Biochemist: The target is arylamine N-acetyltransferase: MRMTPAEIKAYLKRIGIADVQPPTLDYLTQLHRAHVSTISWQTIDIVAGRPTPIDLHECVRLMLSNRSGYCFHLNGAFGVLLHSLGYRVFWHRAGVQPPGQEPRINSFHLGLTVSLTNEQQQAQRYIIDVGLGDMPYEPLPLQIGTYEQGPLRYQVVNSDVAEGGWRLVHDPNASFVGVDYDPDELENLEEFKPKHEFYSRSPESPWMKLFLVRHRHATGSNELRGCIWTRRDNKAIEKTELRTKTQWLEVLGDVFQEHLVSYSQLEREELWKRVWTYHEEWKKANLK
The starting minibinder is: MADKYLLKLMKSFLKNFKDDDLKDKFQDQAFALMMYLGGMDDEEDKKEFIKELKKLKEKYIDN

In silico complex, binder last:
Amino acid sequence: MRMTPAEIKAYLKRIGIADVQPPTLDYLTQLHRAHVSTISWQTIDIVAGRPTPIDLHECVRLMLSNRSGYCFHLNGAFGVLLHSLGYRVFWHRAGVQPPGQEPRINSFHLGLTVSLTNEQQQAQRYIIDVGLGDMPYEPLPLQIGTYEQGPLRYQVVNSDVAEGGWRLVHDPNASFVGVDYDPDELENLEEFKPKHEFYSRSPESPWMKLFLVRHRHATGSNELRGCIWTRRDNKAIEKTELRTKTQWLEVLGDVFQEHLVSYSQLEREELWKRVWTYHEEWKKANLK
Amino acid sequence: MADKYLLKLMKSFLKNFKDDDLKDKFQDQAFALMMYLGGMDDEEDKKEFIKELKKLKEKYIDN
């Protein structure tokens, strides 16, 4: 799938990139930084009961309409953008390891790599991830090593769960331990659909109840969990309780660039009331 | 870093699964919960995670 020139310009405009440039590592780095800084990872449509498809065409449509999603939408759309810009792009089945869980490749994360030719005529792959929630700020070389990006430290190692695969080891203080990637290269996102459909639509899915928005920037991250805004920077973690709909909508827009463009004023009110009610119930339960 | 008690509890629950498909579903749901709870940065988040994790255990192990 390729985007038209008009679609490319619209996507680049959304992330604040003025010009199409040759498919270099420097441009890739600019695109990655711009994407994570301007398009937040979020579960809003799932919580609202309006999950969106993960077909690549639909992922791109979301980005072009000032909307967003989670890993499939973000890495799916960004992969199409990079391909349309002349990059050699590859999608991979992957799996995130939270603390206390076993590493596995469970097709509940979509991996993305780019291959570039260096000055020595050698191919070098880069791990690209704008859809991890707690994601790298820039590309990481697909090469065993340690890499620092602002306050966060990443490692790339061989995967123990997939022969020829790799593992991104996250900073010890991150929300998860690591991500394992299968080396197989996917042509489409069809294999991810069963888990997407279950976790975005089933009443039994905890994703249906979890309002979560995550944003990465050069020196840290922002998170909106319901009405709790957490700012993580080099040396500090700060939490702010947002107590009014007006405050909440301002932070969504100003910090996360989430303007809820597909939601009416009444629908935004309903979302706020659900978030606030859940927060108040949580507070009562934890004050025992 | 995750609490030492929490990691021990998780490891104990995972050893009790008889069915790999149920284990996979349990882990996916526990992952979604951890994403919401912000990596358990404070004691209230850890307490809530443990409570919800035990509900998942009853659903997928103790059933």

Structural biologist: Every structure and outcome here is a computed prediction, untested by experiment.

Biochemist: Would changing the binder's methionine 1 to glutamine, lysine 11 to tyrosine and aspartate 28 to tyrosine make a stronger or weaker candidate?

Structural biologist: Much weaker, the prediction says, with no reliable pose. In the parent sequence, Asp28 on helix 2 forms salt bridges with the target's Arg104 and Lys195. Tyrosine lacks that charge, a plausible cause, though the other substitutions may contribute.

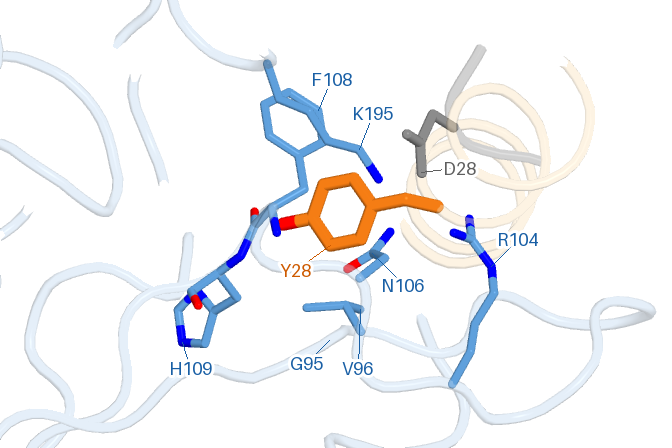
Aspartate 28 to tyrosine, overlaid on the parent pose near target Arg104 and Lys195, with the old side chain gray, the new orange and target residues blue. The close-ups each come from a single predicted structure, whose polar contacts are dashed; the text follows the consensus of the predictions, so the two can differ.

Biochemist: Does alanine 32 to tyrosine make a better binder?

Structural biologist: No, a far worse one is predicted, without a dependable placement. The binder's Ala32 sits against the target's Pro206 and Trp207, probably leaving no room for a ring.

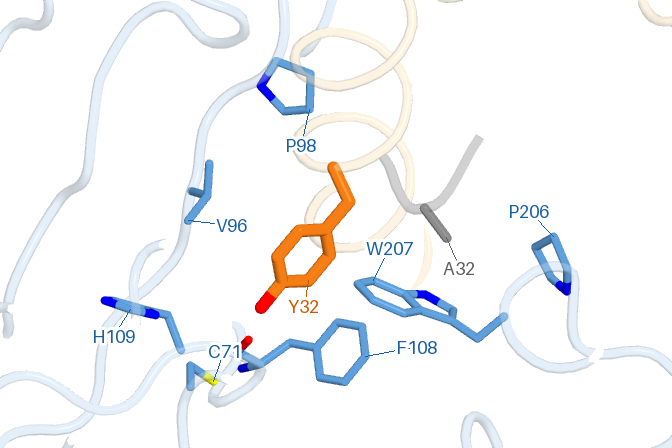
Alanine 32 to tyrosine, overlaid on the parent pose near target Pro206 and Trp207.

Biochemist: Is binding preserved with glutamine 27 to asparagine, alanine 32 to lysine and methionine 34 to arginine?

Structural biologist: No, predicted binding drops sharply and the pose becomes uncertain. Binder Gln27 originally meets target Gln101 and Arg104, and binder Met34 covers target Pro98 and Pro99. Long, charged side chains at 32 and 34 may suit their nonpolar partners poorly.

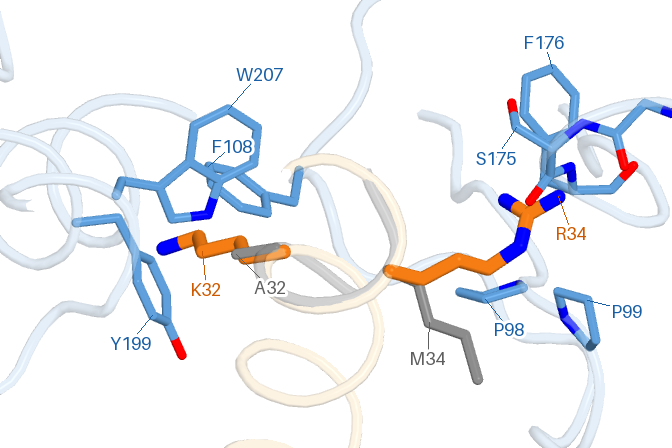
Methionine 34 to arginine and alanine 32 to lysine, overlaid on the parent pose near target Pro98, Pro99 and Trp207.

Biochemist: Would glutamine 27 to leucine, alanine 30 to aspartate and phenylalanine 31 to tryptophan strengthen or weaken it?

Structural biologist: Weaken it greatly, by prediction, leaving no convincing complex. The binder's Phe31 nestles among the target's Val96, Pro98 and Phe108. Tryptophan might be too large, but it isn't tested alone.

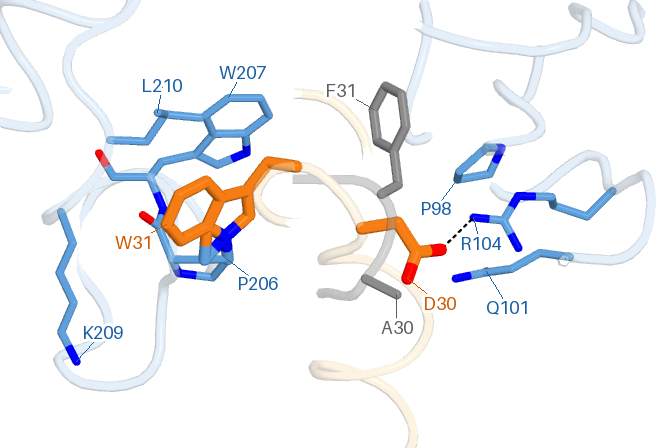
Phenylalanine 31 to tryptophan and alanine 30 to aspartate, with target Pro98, Gln101 and Trp207.

Biochemist: Does glutamine 27 to alanine improve the binder?

Structural biologist: No, it's predicted to be about the same. Alanine only grazes the target's Gln101 and Arg104 and loses the hydrogen bond to its Glu102 backbone, so these contacts seem dispensable here. We keep the parent sequence.

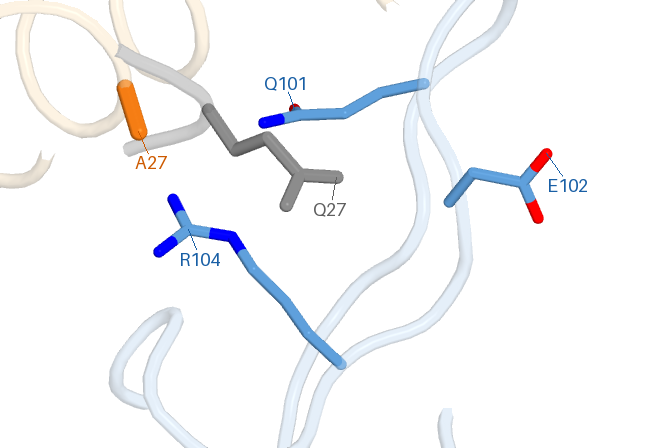
Glutamine 27 to alanine, with target Gln101, Glu102 and Arg104.

Biochemist: Is binding preserved with alanine 30 to glutamine?

Structural biologist: Preserved and greatly improved, in the prediction. Alanine hardly reaches the target's Gln101. Glutamine rests against target Pro98 and hydrogen-bonds to Gln101 and the Pro99 backbone, probably anchoring helix 2 to that loop. The pose also shifts: binder Met10 leaves the loop, while binder Asp3 gains hydrogen bonds to target Trp282 and Asn286. This becomes the parent sequence.

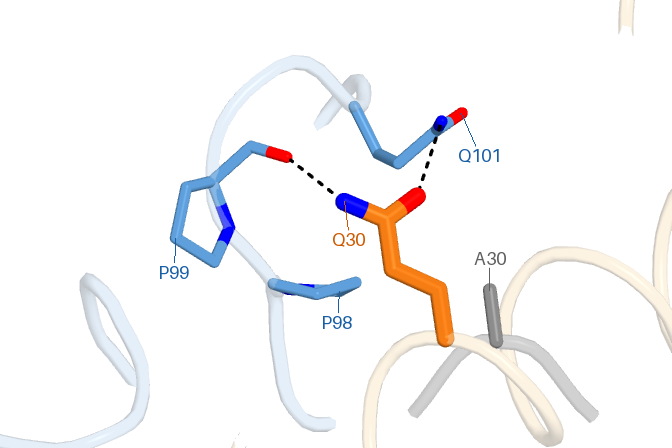
Alanine 30 to glutamine, with target Pro98, Pro99 and Gln101.

Biochemist: Would glutamine 30 to arginine give a stronger or weaker candidate?

Structural biologist: Far weaker, it seems, with no trustworthy predicted pose. Arginine may be too long to reproduce glutamine's hydrogen bonds, and it brings positive charge near the target's Arg104.

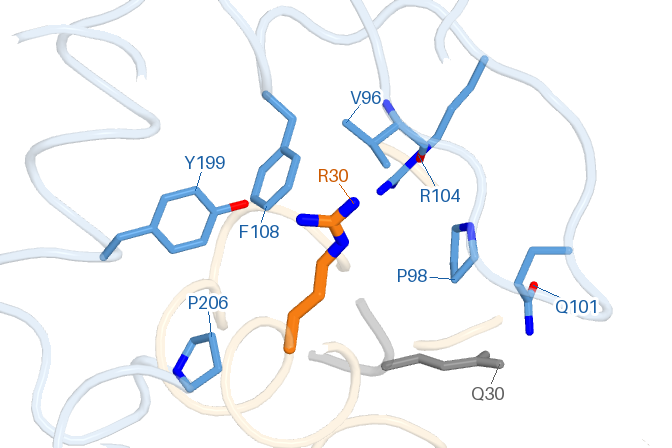
Glutamine 30 to arginine, overlaid on the parent pose near target Pro98, Gln101 and Arg104.

Biochemist: Do glutamine 29 to tyrosine, glutamine 30 to histidine and phenylalanine 31 to methionine make a better binder?

Structural biologist: Yes, they're predicted to. The binder's Tyr29 keeps the contact with target Pro206. Its His30 retains glutamine's hydrogen bonds and also touches target Gly100. Its Met31 still meets target Val96, Pro98 and Phe108, but gives up Phe176 and Trp207. Binder Asp41 gains a salt bridge to target Arg232. No single substitution can be credited, and all three enter the parent sequence.

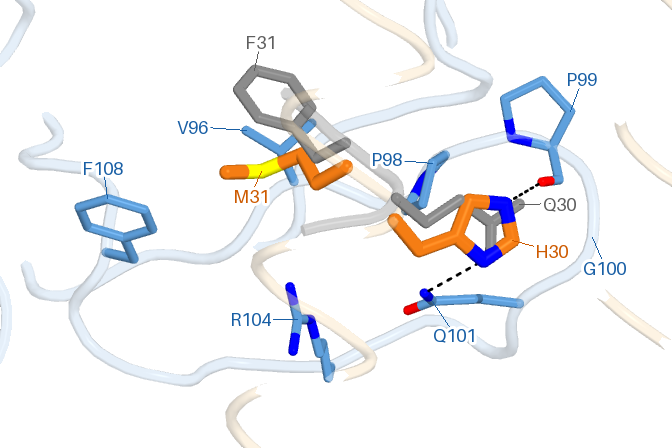
Phenylalanine 31 to methionine and glutamine 30 to histidine, with target Val96, Pro98, Gln101 and Phe108.

Biochemist: Does binding survive lysine 8 to valine, lysine 25 to tyrosine and glutamine 27 to histidine?

Structural biologist: No, it's predicted to fall steeply, with the placement unresolved. In the parent sequence, Lys8 brushes target Ala285, Lys25 lies against target Phe198, and Gln27 hydrogen-bonds to target Arg104. Since alanine was tolerated at 27 earlier, added ring bulk may matter more than lost contacts.

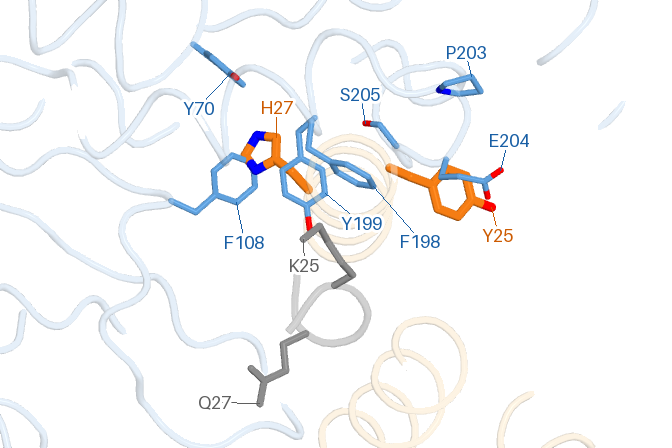
Glutamine 27 to histidine and lysine 25 to tyrosine, overlaid on the parent pose near target Phe108, Phe198 and Tyr199.

Biochemist: Would tyrosine 5 to phenylalanine, phenylalanine 13 to tryptophan and aspartate 28 to valine make it stronger or weaker?

Structural biologist: Weaker, according to the prediction. On binder helix 1, Phe5 extends its packing to target Tyr278 and Ala285, while Trp13 loosens against target Glu204. Binder Val28 still touches target Phe108 and Tyr199, but loses the salt bridges to Arg104 and Lys195 and the hydrogen bonds to Asn106 and Tyr199. Those polar losses may outweigh the added packing.

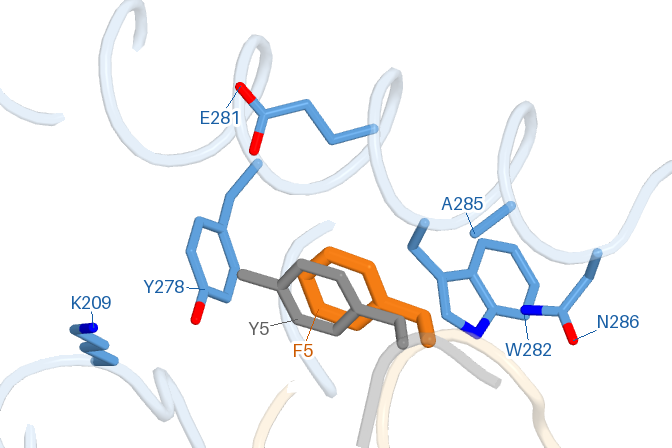
Tyrosine 5 to phenylalanine, with target Tyr278, Glu281, Trp282 and Ala285.

Biochemist: Does tyrosine 29 to arginine make a better binder?

Structural biologist: No, the modelled variant is far worse and finds no secure pose. Both tyrosine and glutamine pack against the target's Pro206 from here, so the site may prefer an uncharged side chain.

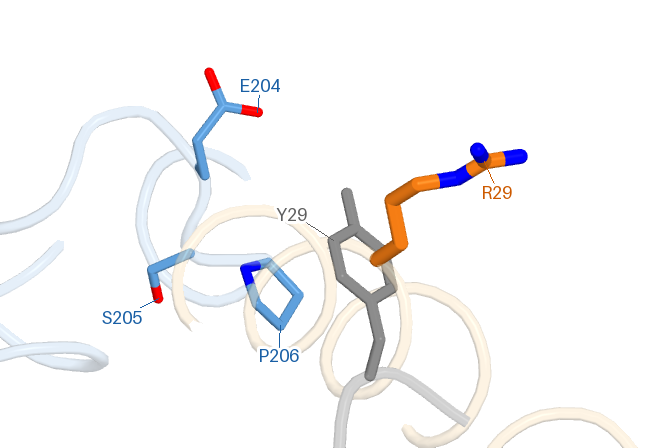
Tyrosine 29 to arginine, overlaid on the parent pose near target Glu204, Ser205 and Pro206.

Biochemist: Is binding preserved with lysine 25 to methionine, glutamine 27 to tyrosine and histidine 30 to methionine?

Structural biologist: No, expected binding is much reduced, and the pose is doubtful. Methionine cannot replace the hydrogen bonds from binder His30 to the target's loop, and a ring at 27 may crowd target Arg104. Their effects can't be separated.

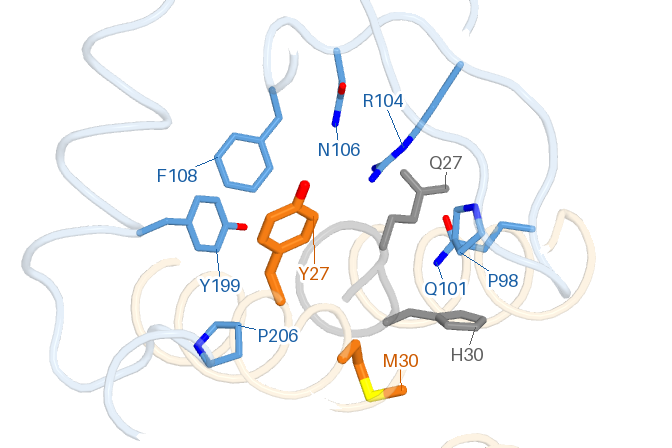
Glutamine 27 to tyrosine and histidine 30 to methionine, overlaid on the parent pose near target Pro98, Gln101 and Arg104.

Biochemist: Would leucine 6 to glutamate, alanine 32 to glutamate and tyrosine 36 to serine give a stronger or weaker candidate?

Structural biologist: Much weaker, with no credible complex predicted. The binder's Tyr36 lies against target Leu210, Leu212 and Arg225, a surface serine probably cannot cover. The glutamates also put charge beside target Leu210 and Trp207.

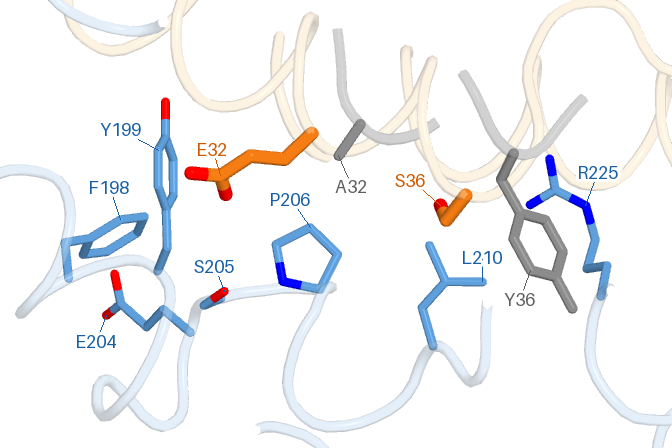
Tyrosine 36 to serine and alanine 32 to glutamate, with target Pro206, Leu210 and Arg225.

Biochemist: Do aspartate 3 to alanine, aspartate 24 to glutamine and phenylalanine 26 to methionine improve it?

Structural biologist: No, it's predicted to be far worse, with no settled pose. The substitutions remove the side chains that hydrogen-bond to target Trp282 and Asn286 and pair with target Lys195, which could explain it. Binder Phe26 scarcely meets the target, but might support the fold.

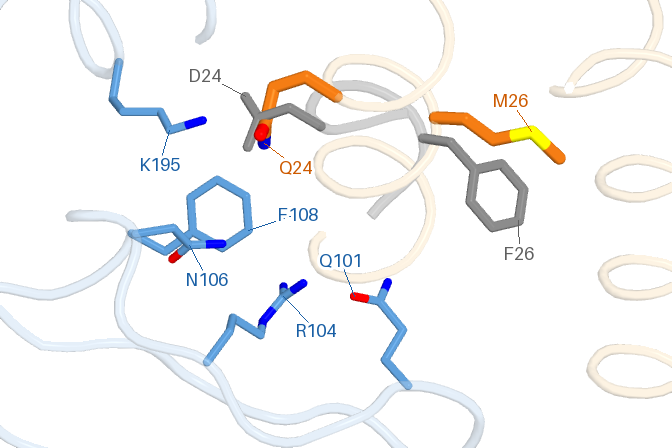
Aspartate 24 to glutamine and phenylalanine 26 to methionine, with target Gln101, Arg104 and Lys195.

Biochemist: Is binding preserved with lysine 4 to methionine, leucine 33 to arginine and methionine 34 to alanine?

Structural biologist: No, computed binding falls greatly, and no pose is reliable. Binder Lys4 bonds through the backbone to target Asn286, which needn't depend on its side chain. Likelier causes are uncovering target Pro98 and Pro99 by shortening binder Met34, or placing arginine near target Leu210.

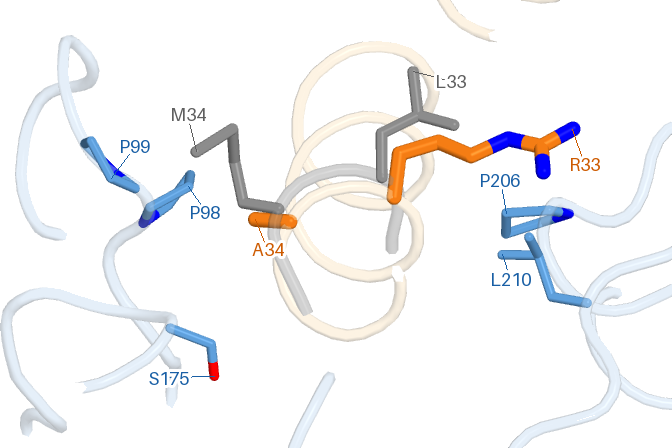
Methionine 34 to alanine and leucine 33 to arginine, with target Pro98, Pro99 and Leu210.

Biochemist: Would leucine 9 to alanine, lysine 25 to glutamate and histidine 30 to phenylalanine strengthen or weaken it?

Structural biologist: Weaken it considerably, the prediction suggests. Binder position 9 loses its faint target contact, while Glu25 still meets target Phe198. Binder Phe30 keeps target Pro98 but has none of histidine's hydrogen bonds, so a ring alone seems insufficient. The pose shifts, and binder Asp3 and Lys4 release target Asn286.

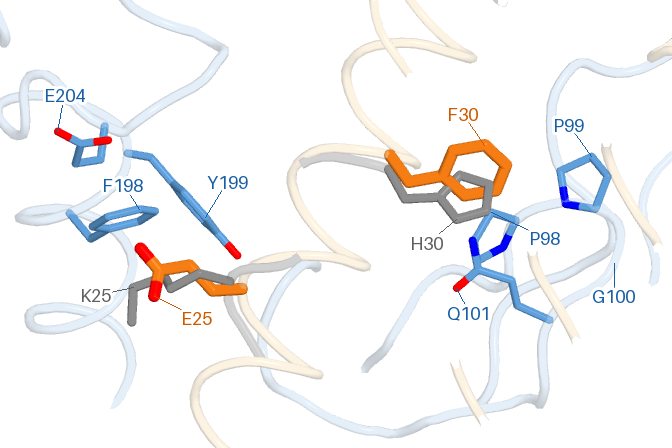
Histidine 30 to phenylalanine and lysine 25 to glutamate, with target Pro98, Pro99, Gln101 and Phe198.

Biochemist: Do lysine 8 to tryptophan, alanine 32 to serine and isoleucine 50 to threonine make a better binder?

Structural biologist: No, a far worse one is predicted. Binder Trp8 makes no consistent target contact. Its Ser32 hydrogen-bonds to target Trp207 but loses Pro206, and its Thr50, on helix 3, leaves target Pro99. Binder His30 also loses its bond to that proline's backbone. The new hydrogen bond apparently doesn't compensate.

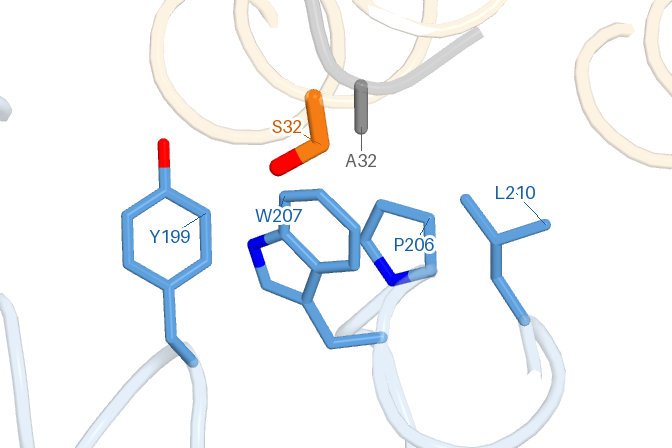
Alanine 32 to serine, with target Pro206 and Trp207.

Biochemist: Which design is best overall?

Structural biologist: The one carrying glutamine 29 to tyrosine, alanine 30 to histidine and phenylalanine 31 to methionine. It is predicted to be far better than the start, with a confidently modelled interface: MADKYLLKLMKSFLKNFKDDDLKDKFQDYHMALMMYLGGMDDEEDKKEFIKELKKLKEKYIDN

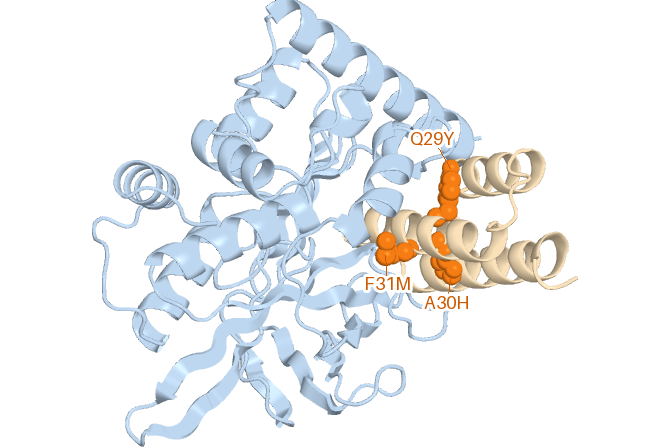
The final complex, with the target pale blue, the binder pale orange and side chains differing from the start as orange spheres.

Biochemist: What does this target want from a binder?

Structural biologist: The predictions favor an interface carried by helix 2. Single substitutions give the clearest guidance: glutamine at 30 to hydrogen-bond with the target's Pro99 backbone and Gln101, as histidine also does, little alanine at 32 against target Pro206 and Trp207, and an uncharged residue at 29.

Less directly, they favor aspartates at 24 and 28 facing the target's Lys195 and Arg104 patch, methionine or phenylalanine at 31, methionine at 34 over the target's prolines, and tyrosine at 36 against its leucines. At the edges, binder Asp3 holds target Trp282 and Asn286, and binder Asp41 pairs with target Arg232 and Lys239. They disfavor arginine at 29 or 30, bulk at 32, and probably nonpolar replacements for the polar anchors at 28 and 30.